The surface this nanobody covers on YqjC, a protein from Janthinobacterium, is mostly helix. Near the end of the target chain, small alanines form an exposed nonpolar strip, bordered by glutamate, lysine, arginine and glutamine side chains. The structures and the binding effects described here all come from computation, so experiments might tell a different story.

The target sequence: MNLLSKTALTLLLAAACVGASAADTRLAGCAAKRESIRSELQQAQEQGLSDKVAGLTRALDEVNAHCRDNALVERHNKKVLKAQAKVNQTERSLRLAQEANKEPKKIAKLEGKLEKARAELAALQAQQP

The starting nanobody: QVQLQESGGGLVQPGGSLRLSCAASGFTISDASMSWVRQAPGEGREWVSFISASRGLKYYADSVKGRFTIARDNVKNTLYLLMDSLKSDDTAVYYCAKVDSSGQFLFKFYWGQGTQVTVSS

Predicted complex (target, then binder):
């Protein structure tokens, strides 16, 4: 099978201008490709660029039809999102404890929890299944 | 400008040891969170180890725990990965990374060029 169709390759390269922002996201695989195309499609629709809308719609259809994530990628994405939520929750707990002037021992415990949560998120974001 | 250069890779027998180095410039290594990551041919990236900036806490992937040690030398501004009891599954290109965790959601990674480790009889 030709890995890249002539039309899909051209449109995916155009989406690659948006792909720099997708490369900075926590998502991987097909979800990242879809989000990149969807973002550019929204911009083209807002600008009334009918030919570009048609091309991006075809690119999105090609990704939906042929892009497949394996179970490892799906599990990885869920772990990343869960780890981000844990960092966010721990940051809020620390901030509230600081604003409430809690004991230094309690503050230090929350700081340790936050550091561990950030390390776990960094490990997951460094992986690419 | 952040620059990272790995070295110390090579060919080694199973059960052997290697020490990887990552020379850092453009930042003070003790102020940063740092990581080792590896990638075998045709595979995705696998996280190996992490050392935190604030307390220097060390974390390891289950696949390397007890065999690998991450360390910093603040005088030389260099990160190390000490690898013992090497197995064929450890064959990969090893990358050093600076991890910028100042963002709330997405951490930014600055990568070195990589060093090849090959474990073969």
């Amino acid at each position: 099978m030709n890995l890249l169709s002539k039309t899909a390759l051209t449109l995916l390269l155009a989406a690659a201008c948006v792909g720099a922002s997708a490369a900075d996201t926590r998502l991987a695989g097909c979800a990242a490709k879809r989000e990149s195309i969807r973002s550019e499609l929204q911009q083209a629709q807002e600008q009334g660029l009918s030919d570009k809308v048609a091309g991006l719609t075809r690119a999105l259809d090609e990704v939906n039809a042929h892009c497949r994530d394996n179970a490892l990628v799906e599990r990885h994405n869920k772990k990343v999102l869960k780890a981000q939520a844990k960092v966010n929750q721990t940051e809020r707990s620390l901030r509230l404890a600081q604003e409430a002037n809690k004991e230094p021992k309690k503050i230090a415990k929350l700081e340790g929890k936050l550091e561990k949560a950030r390390a776990e998120l960094a490990a997951l974001q460094a992986q690419q299944p | 400008q952040v620059q990272l250069q790995e070295s110390g890779g090579g060919l080694v027998q199973p059960g052997g040891s290697l020490r990887l180095s990552c020379a850092a410039s453009g930042f003070t290594i003790s102020d940063a969170s740092m990581s080792w990551v590896r990638q075998a041919p045709g595979e995705g990236r696998e996280w190996v180890s992490f050392i935190s900036a604030s307390r220097g806490l060390k974390y390891y992937a289950d696949s390397v725990k007890g065999r690998f040690t991450i360390a910093r030398d603040n005088v030389k501004n260099t990160l190390y990965l000490l690898m013992d009891s090497l197995k064929s599954d450890d064959t990969a290109v090893y990358y050093c990374a600076k991890v910028d965790s100042s963002g709330q959601f997405l951490f930014k990674f600055y990568w070195g060029q990589g060093t090849q480790v090959t474990v073969s009889s």

Residues are numbered sequentially along each chain, without an antibody numbering scheme. At the outset, the binder's CDR2 loop sits against target Glu115, Lys116, Ala119 and Ala122, while much of CDR3 lies along the stretch from Arg118 to Ala126. The binder's framework residues Arg45 and Trp47 meet the end of that helix and the tail beyond it. Each design is made from, and compared with, the best one so far, called the parent.

The first design, Ser101Trp + Phe109Val, changes CDR3. Binder Ser101 makes a backbone hydrogen bond to target Arg118, and Phe109 rests on target Ala122, Gln125 and Ala126. The pair is predicted to diminish binding sharply. The nanobody can no longer be placed with confidence, so the new contacts are unknown. Crowding at 101 and lost coverage at 109 are both plausible causes.

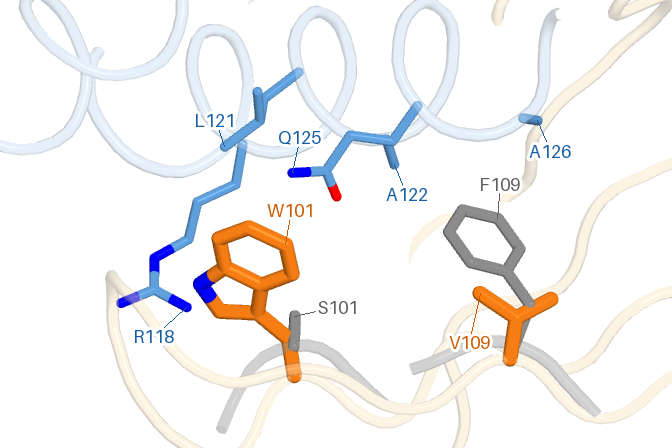
Ser101Trp + Phe109Val laid onto the parent's pose near target Arg118, Ala122 and Ala126, with old side chains in gray, new ones in orange and target residues in blue. In every panel, a dashed line is a polar contact in that particular model; the discussion ignores those that don't recur across predictions.

Phe107Ser + Phe109Ile replaces that same ring and a nearby one. Binder Phe107 lies against target Arg118, Leu121, Ala122 and Gln125, and its backbone hydrogen bonds to Gln125. This design is computed to be unfavorable, and no reliable pose emerges. Serine and isoleucine probably cannot cover the helix as the flat rings do, though their effects cannot be separated.

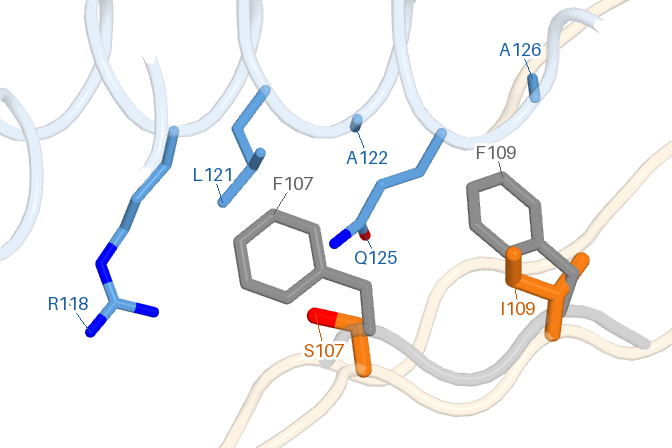
Phe107Ser + Phe109Ile on the parent's pose, beside target Arg118, Leu121, Ala122, Gln125 and Ala126.

In CDR2, Tyr59Trp enlarges an aromatic residue that leans on target Lys116 and Ala119. Predicted binding is about the same, and the parent stays. The tryptophan keeps those contacts and also reaches target Glu115, which suggests there is room for a bigger ring but little reward for it.

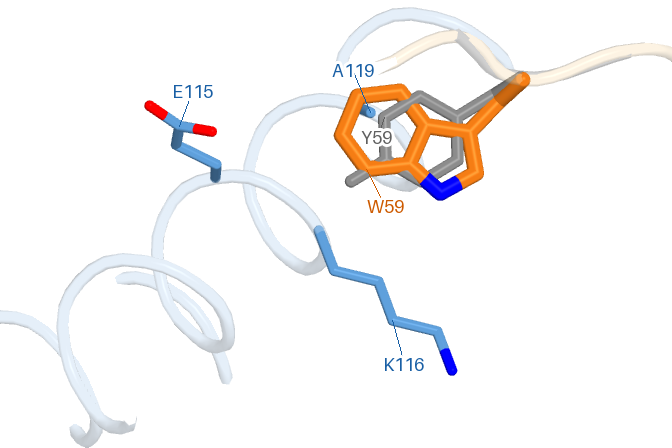
Tyr59Trp with target Glu115, Lys116 and Ala119.

Ser52Arg + Val99Ile involves both loops. Binder Ser52 sits against target Glu115 and hydrogen bonds to it, while Val99 only grazes target Ala122. The changes are predicted to destabilize the complex greatly, leaving its geometry uncertain. Arginine might seem a natural partner for glutamate, but it may be too long for a spot where serine already reaches.

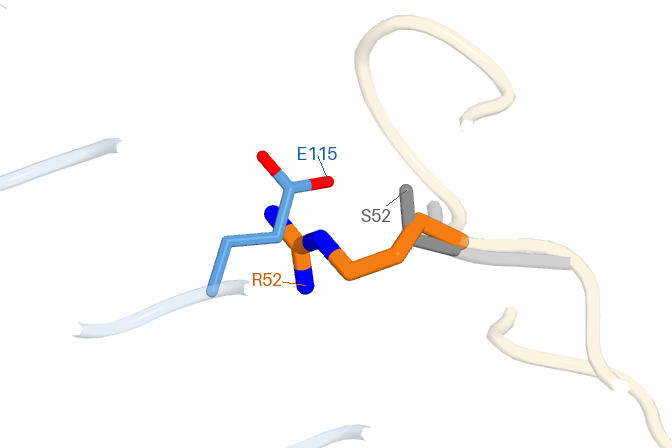
Ser52Arg on the parent's pose, next to target Glu115.

Phe107Gln + Phe109Asp puts polar side chains in place of the rings covering the target helix from Arg118 to Ala126. The result is predicted to diminish binding. There is no dependable structure to inspect, but an amide and a carboxylate are costly to take out of water, and the target's alanines and leucine would likely offer little in return.

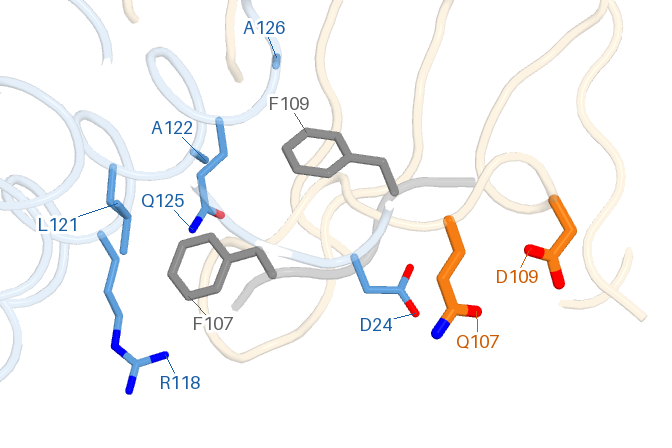
Phe107Gln + Phe109Asp on the parent's pose, with target residues including Arg118, Leu121, Ala122 and Ala126.

Next comes Leu106Tyr + Phe109Asn. Binder Leu106 touches Asp24 and Arg26, much earlier in the target chain, and Phe109 covers the target's Ala122 and Ala126 patch. This combination is computed to be strongly unfavorable, with no trustworthy placement. Asparagine is probably a poor match for the alanines, and the bulkier tyrosine may add a penalty of its own.

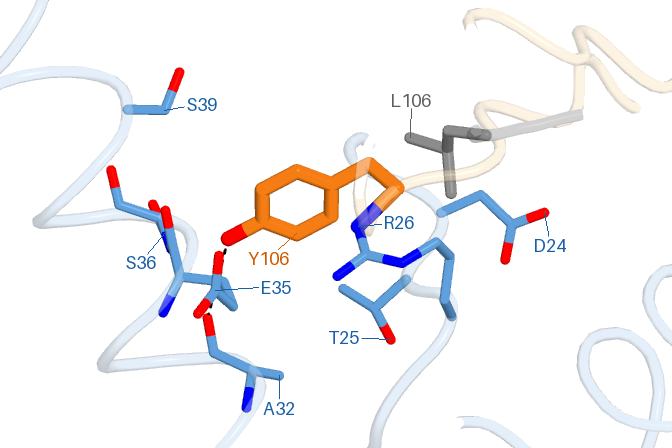
Leu106Tyr with target residues including Asp24, Thr25 and Arg26.

Ser52Arg + Phe107Leu alters the serine bonded to target Glu115 and the ring over target Leu121 and Ala122. It is predicted to diminish binding severely, and the pose is again unresolved. Both designs containing Arg52 fare very poorly, which casts suspicion on the arginine, although it is never tested alone.

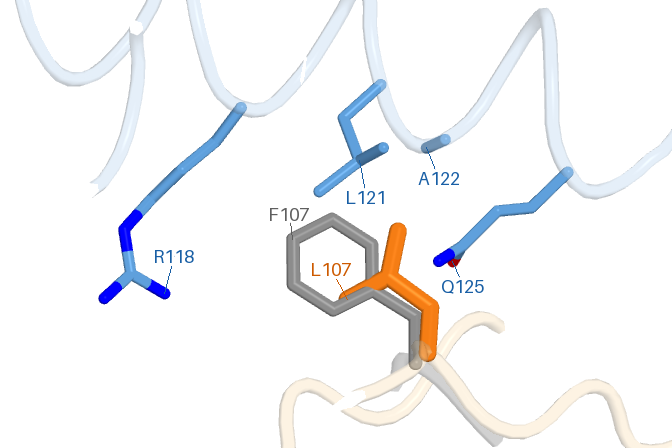
Phe107Leu on the parent's pose, among target Arg118, Leu121, Ala122 and Gln125.

Phe109Tyr adds a hydroxyl to the ring that contacts target Ala122, Gln125 and Ala126. The change is computed to be roughly neutral and is not kept. Tyr109 hydrogen bonds to the backbone of Ala122 and still rests on Ala126, but its other packing fades, and binder Leu106 loses target Arg26. The new bond may just offset those losses.

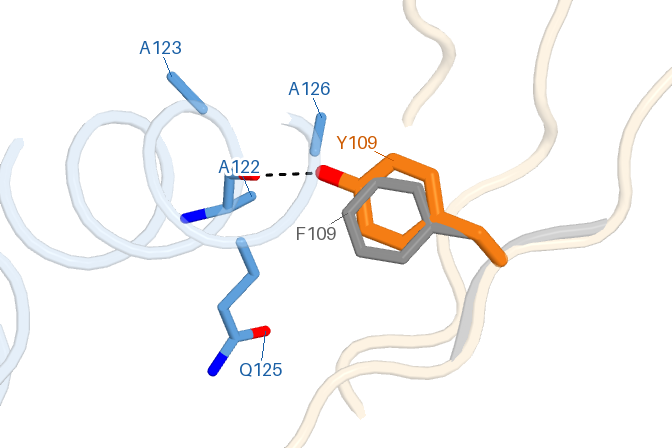
Phe109Tyr with target Ala122, Ala123, Gln125 and Ala126.

Phe109Ser puts a small polar residue on that same patch. It is predicted to destabilize the complex, and the binder finds no convincing position. Because this change stands alone, it points to Phe109 itself as important, probably because a broad ring shields the target's alanines as serine cannot.

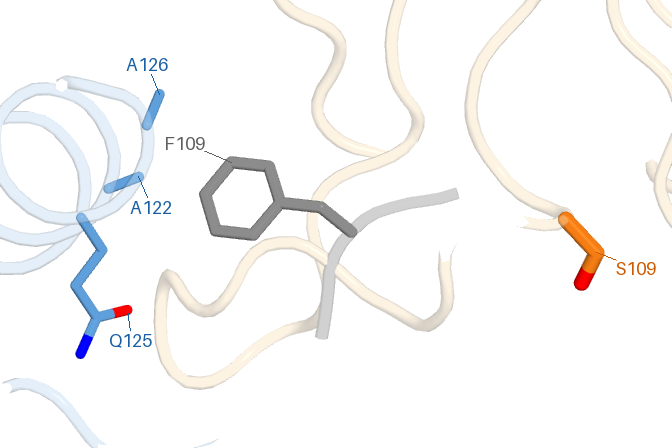
Phe109Ser on the parent's pose, facing target Ala122, Gln125 and Ala126.

Ala53Val enlarges a CDR2 residue that has no consistent contact with the target. Predicted binding is essentially unchanged, so the starting nanobody remains the parent. The valine finds no lasting partner either. Elsewhere, binder Gln104 gains a hydrogen bond to target Glu91 and binder Phe105 meets target Gln84, with no evident benefit.

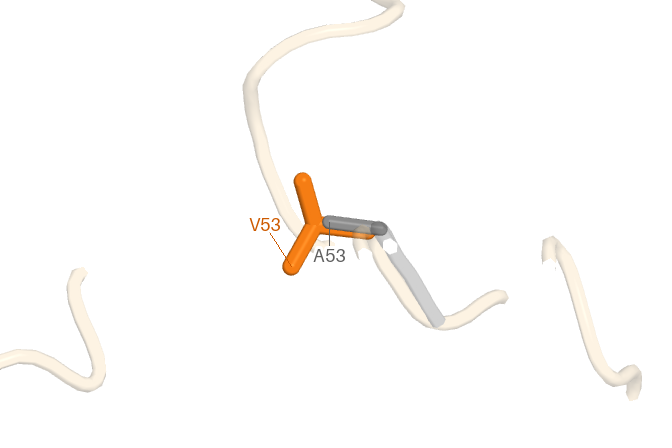
Ala53Val, with no target residue near enough to draw.

Leu106Asn swaps the CDR3 leucine touching target Asp24 and Arg26 for a polar residue of similar size. This is predicted to boost binding, and the design becomes the parent. Asn106 gives up those contacts and just brushes target Gln84 and Gln125, while its neighbor Phe105 now settles against Gln84. An amide may suit these glutamines better, letting the loop sit more comfortably, though such light contacts are only a partial explanation.

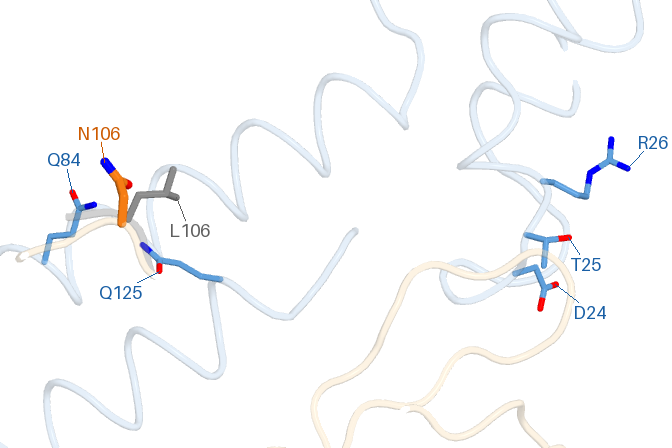
Leu106Asn with target Asp24, Arg26, Gln84 and Gln125.

On this parent, Phe105Trp + Phe107Leu enlarges one side chain and shrinks another. Binder Phe105 contacts target Gln84, Val87 and Asn88, Phe107 covers target Arg118, Leu121 and Ala122, and both make backbone hydrogen bonds to Gln125. The design is computed to be unfavorable. Trp105 retains only Gln84, Leu107 trades Arg118 for packing against Gln125, and neither keeps its backbone bond. Binder Arg55 also loses its salt bridge to target Glu115, and Ser101 its bond to Arg118, suggesting that a poor fit in CDR3 spreads across the interface.

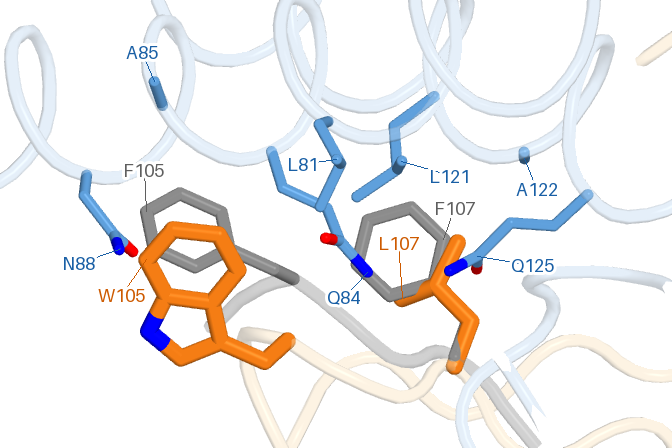
Phe105Trp + Phe107Leu with target residues including Gln84, Asn88, Leu121 and Gln125.

Phe109Tyr returns, now alongside Asn106, with the original ring still on target Ala122, Gln125 and Ala126. Here it is predicted to diminish binding. The tyrosine again bonds to the Ala122 backbone and touches Ala126, but the nanobody shifts, and binder Phe107 picks up packing against Gln125. The hydroxyl's bond may come at the expense of the overall fit, so a change that is neutral in one parent can be costly in another.

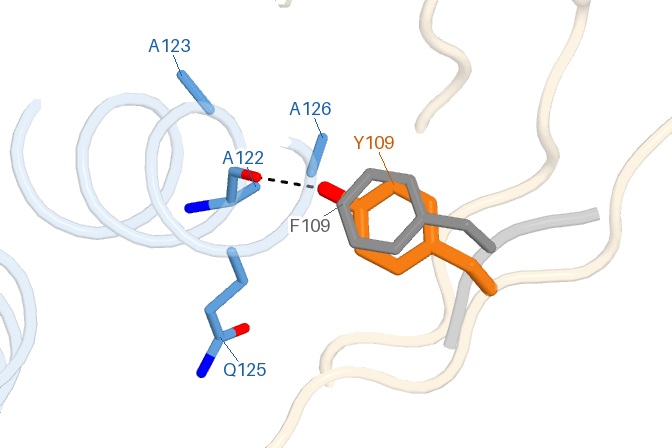
Phe109Tyr beside target Ala122, Ala123, Gln125 and Ala126.

Leu57Phe + Phe107Ile changes a CDR2 leucine lying on target Glu115 and the ring spanning target Arg118, Leu121 and Ala122. The pair is predicted to destabilize the complex. Phe57 still meets Glu115, while Ile107 touches Leu121, Ala122 and Gln125 but misses Arg118 and the backbone bond. The binder moves, its Arg45 and Ser101 lose hydrogen bonds to target Gln128 and Arg118, and its Phe105 leaves Asn88. The resemblance to the Leu107 design on this parent hints that aliphatic side chains lack the ring's reach, though Phe57 could contribute.

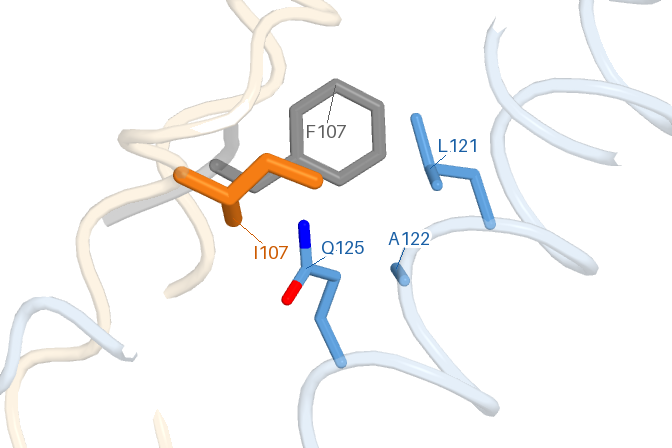
Phe107Ile with target Leu121, Ala122 and Gln125.

Tyr59Arg + Phe105Ser replaces the tyrosine on target Lys116 and Ala119 and the phenylalanine on target Gln84, Val87 and Asn88. The design is computed to be favorable, and both changes carry forward. Arg59 forms a salt bridge with target Glu120. Ser105 stays against Gln84 and Val87, hydrogen bonds to Asn88, and uses its backbone to bond with Gln84 and Gln125. Binder Arg55 gains a salt bridge to target Glu111 and Asn106 a hydrogen bond to Gln125, while Ser101 loses its bond to Arg118. Better charge pairing, a closer approach of CDR3, or both could explain the gain.

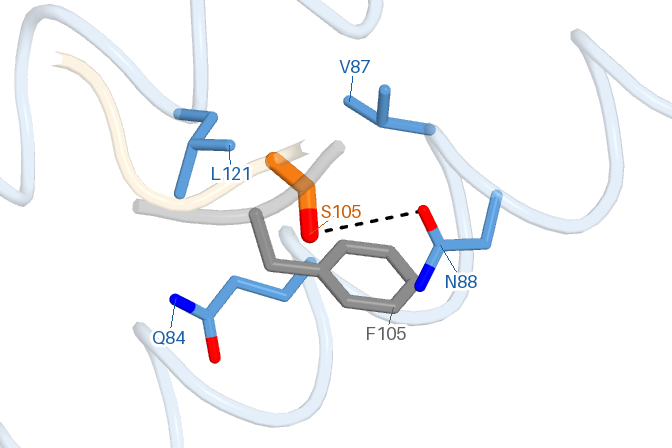
Phe105Ser with target Gln84, Val87, Asn88 and Leu121.

Ser101Glu + Ser105Ala changes a serine that now only skims target Arg118, along with the serine just introduced beside target Gln84, Val87 and Asn88. Together they are predicted to stabilize the complex, and both are kept. Glu101 lies against Arg118, where opposite charges may help even though no salt bridge appears. Ala105 keeps the packing on Gln84 and Val87 and the backbone bond to Gln84, but drops the bonds to Asn88 and Gln125. The serine hydroxyl thus seems dispensable, although neither change can be credited separately.

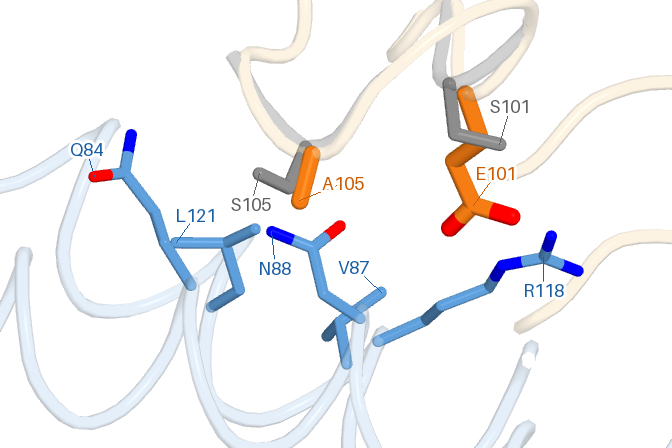
Ser101Glu + Ser105Ala with target Gln84, Val87, Asn88, Arg118 and Leu121.

That design is the best of the series. It carries Tyr59Arg + Ser101Glu + Phe105Ala + Leu106Asn, has a confidently modelled interface, and is predicted to bind far better than the starting nanobody.

Its sequence: QVQLQESGGGLVQPGGSLRLSCAASGFTISDASMSWVRQAPGEGREWVSFISASRGLKRYADSVKGRFTIARDNVKNTLYLLMDSLKSDDTAVYYCAKVDESGQANFKFYWGQGTQVTVSS

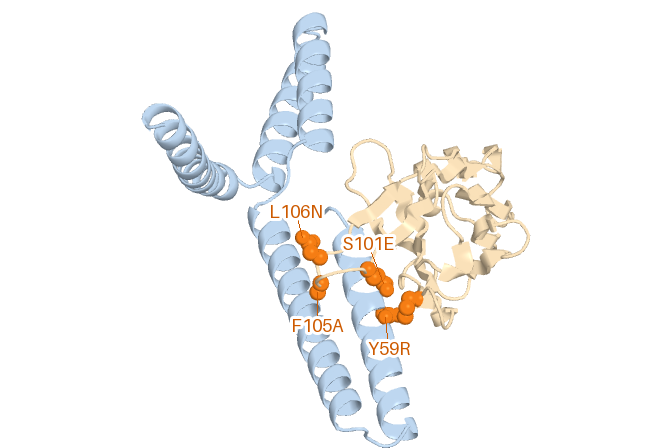
The whole final complex, with the target in pale blue, the binder in pale orange and the side chains that differ from the start as orange spheres.

For this target, the predictions favor phenylalanines at binder positions 107 and 109, covering the helix around Leu121, Ala122 and Ala126. Every design with a smaller or aliphatic residue at either position fares worse, mostly in paired changes, and tyrosine at 109 is neutral at best. On either side, the best design keeps a small hydrogen-bonding Ser52 against target Glu115 and Arg45 bonded to the target's tail. Binder Trp47 and Phe50 cover more of the alanine strip, though they, like Arg45, are never varied.

Around that core, the predictions favor a small residue at binder position 105, asparagine at 106 near target Gln125, and glutamate at 101 beside target Arg118. Arginine at 59 belongs to a favorable pair, but its salt bridge to target Glu120 is not among the best design's contacts, and of these changes only Asn106 is tested alone. The computed results argue against arginine at 52, designs with tryptophan at 101 or 105, and above all trading the central rings' nonpolar coverage for polar side chains.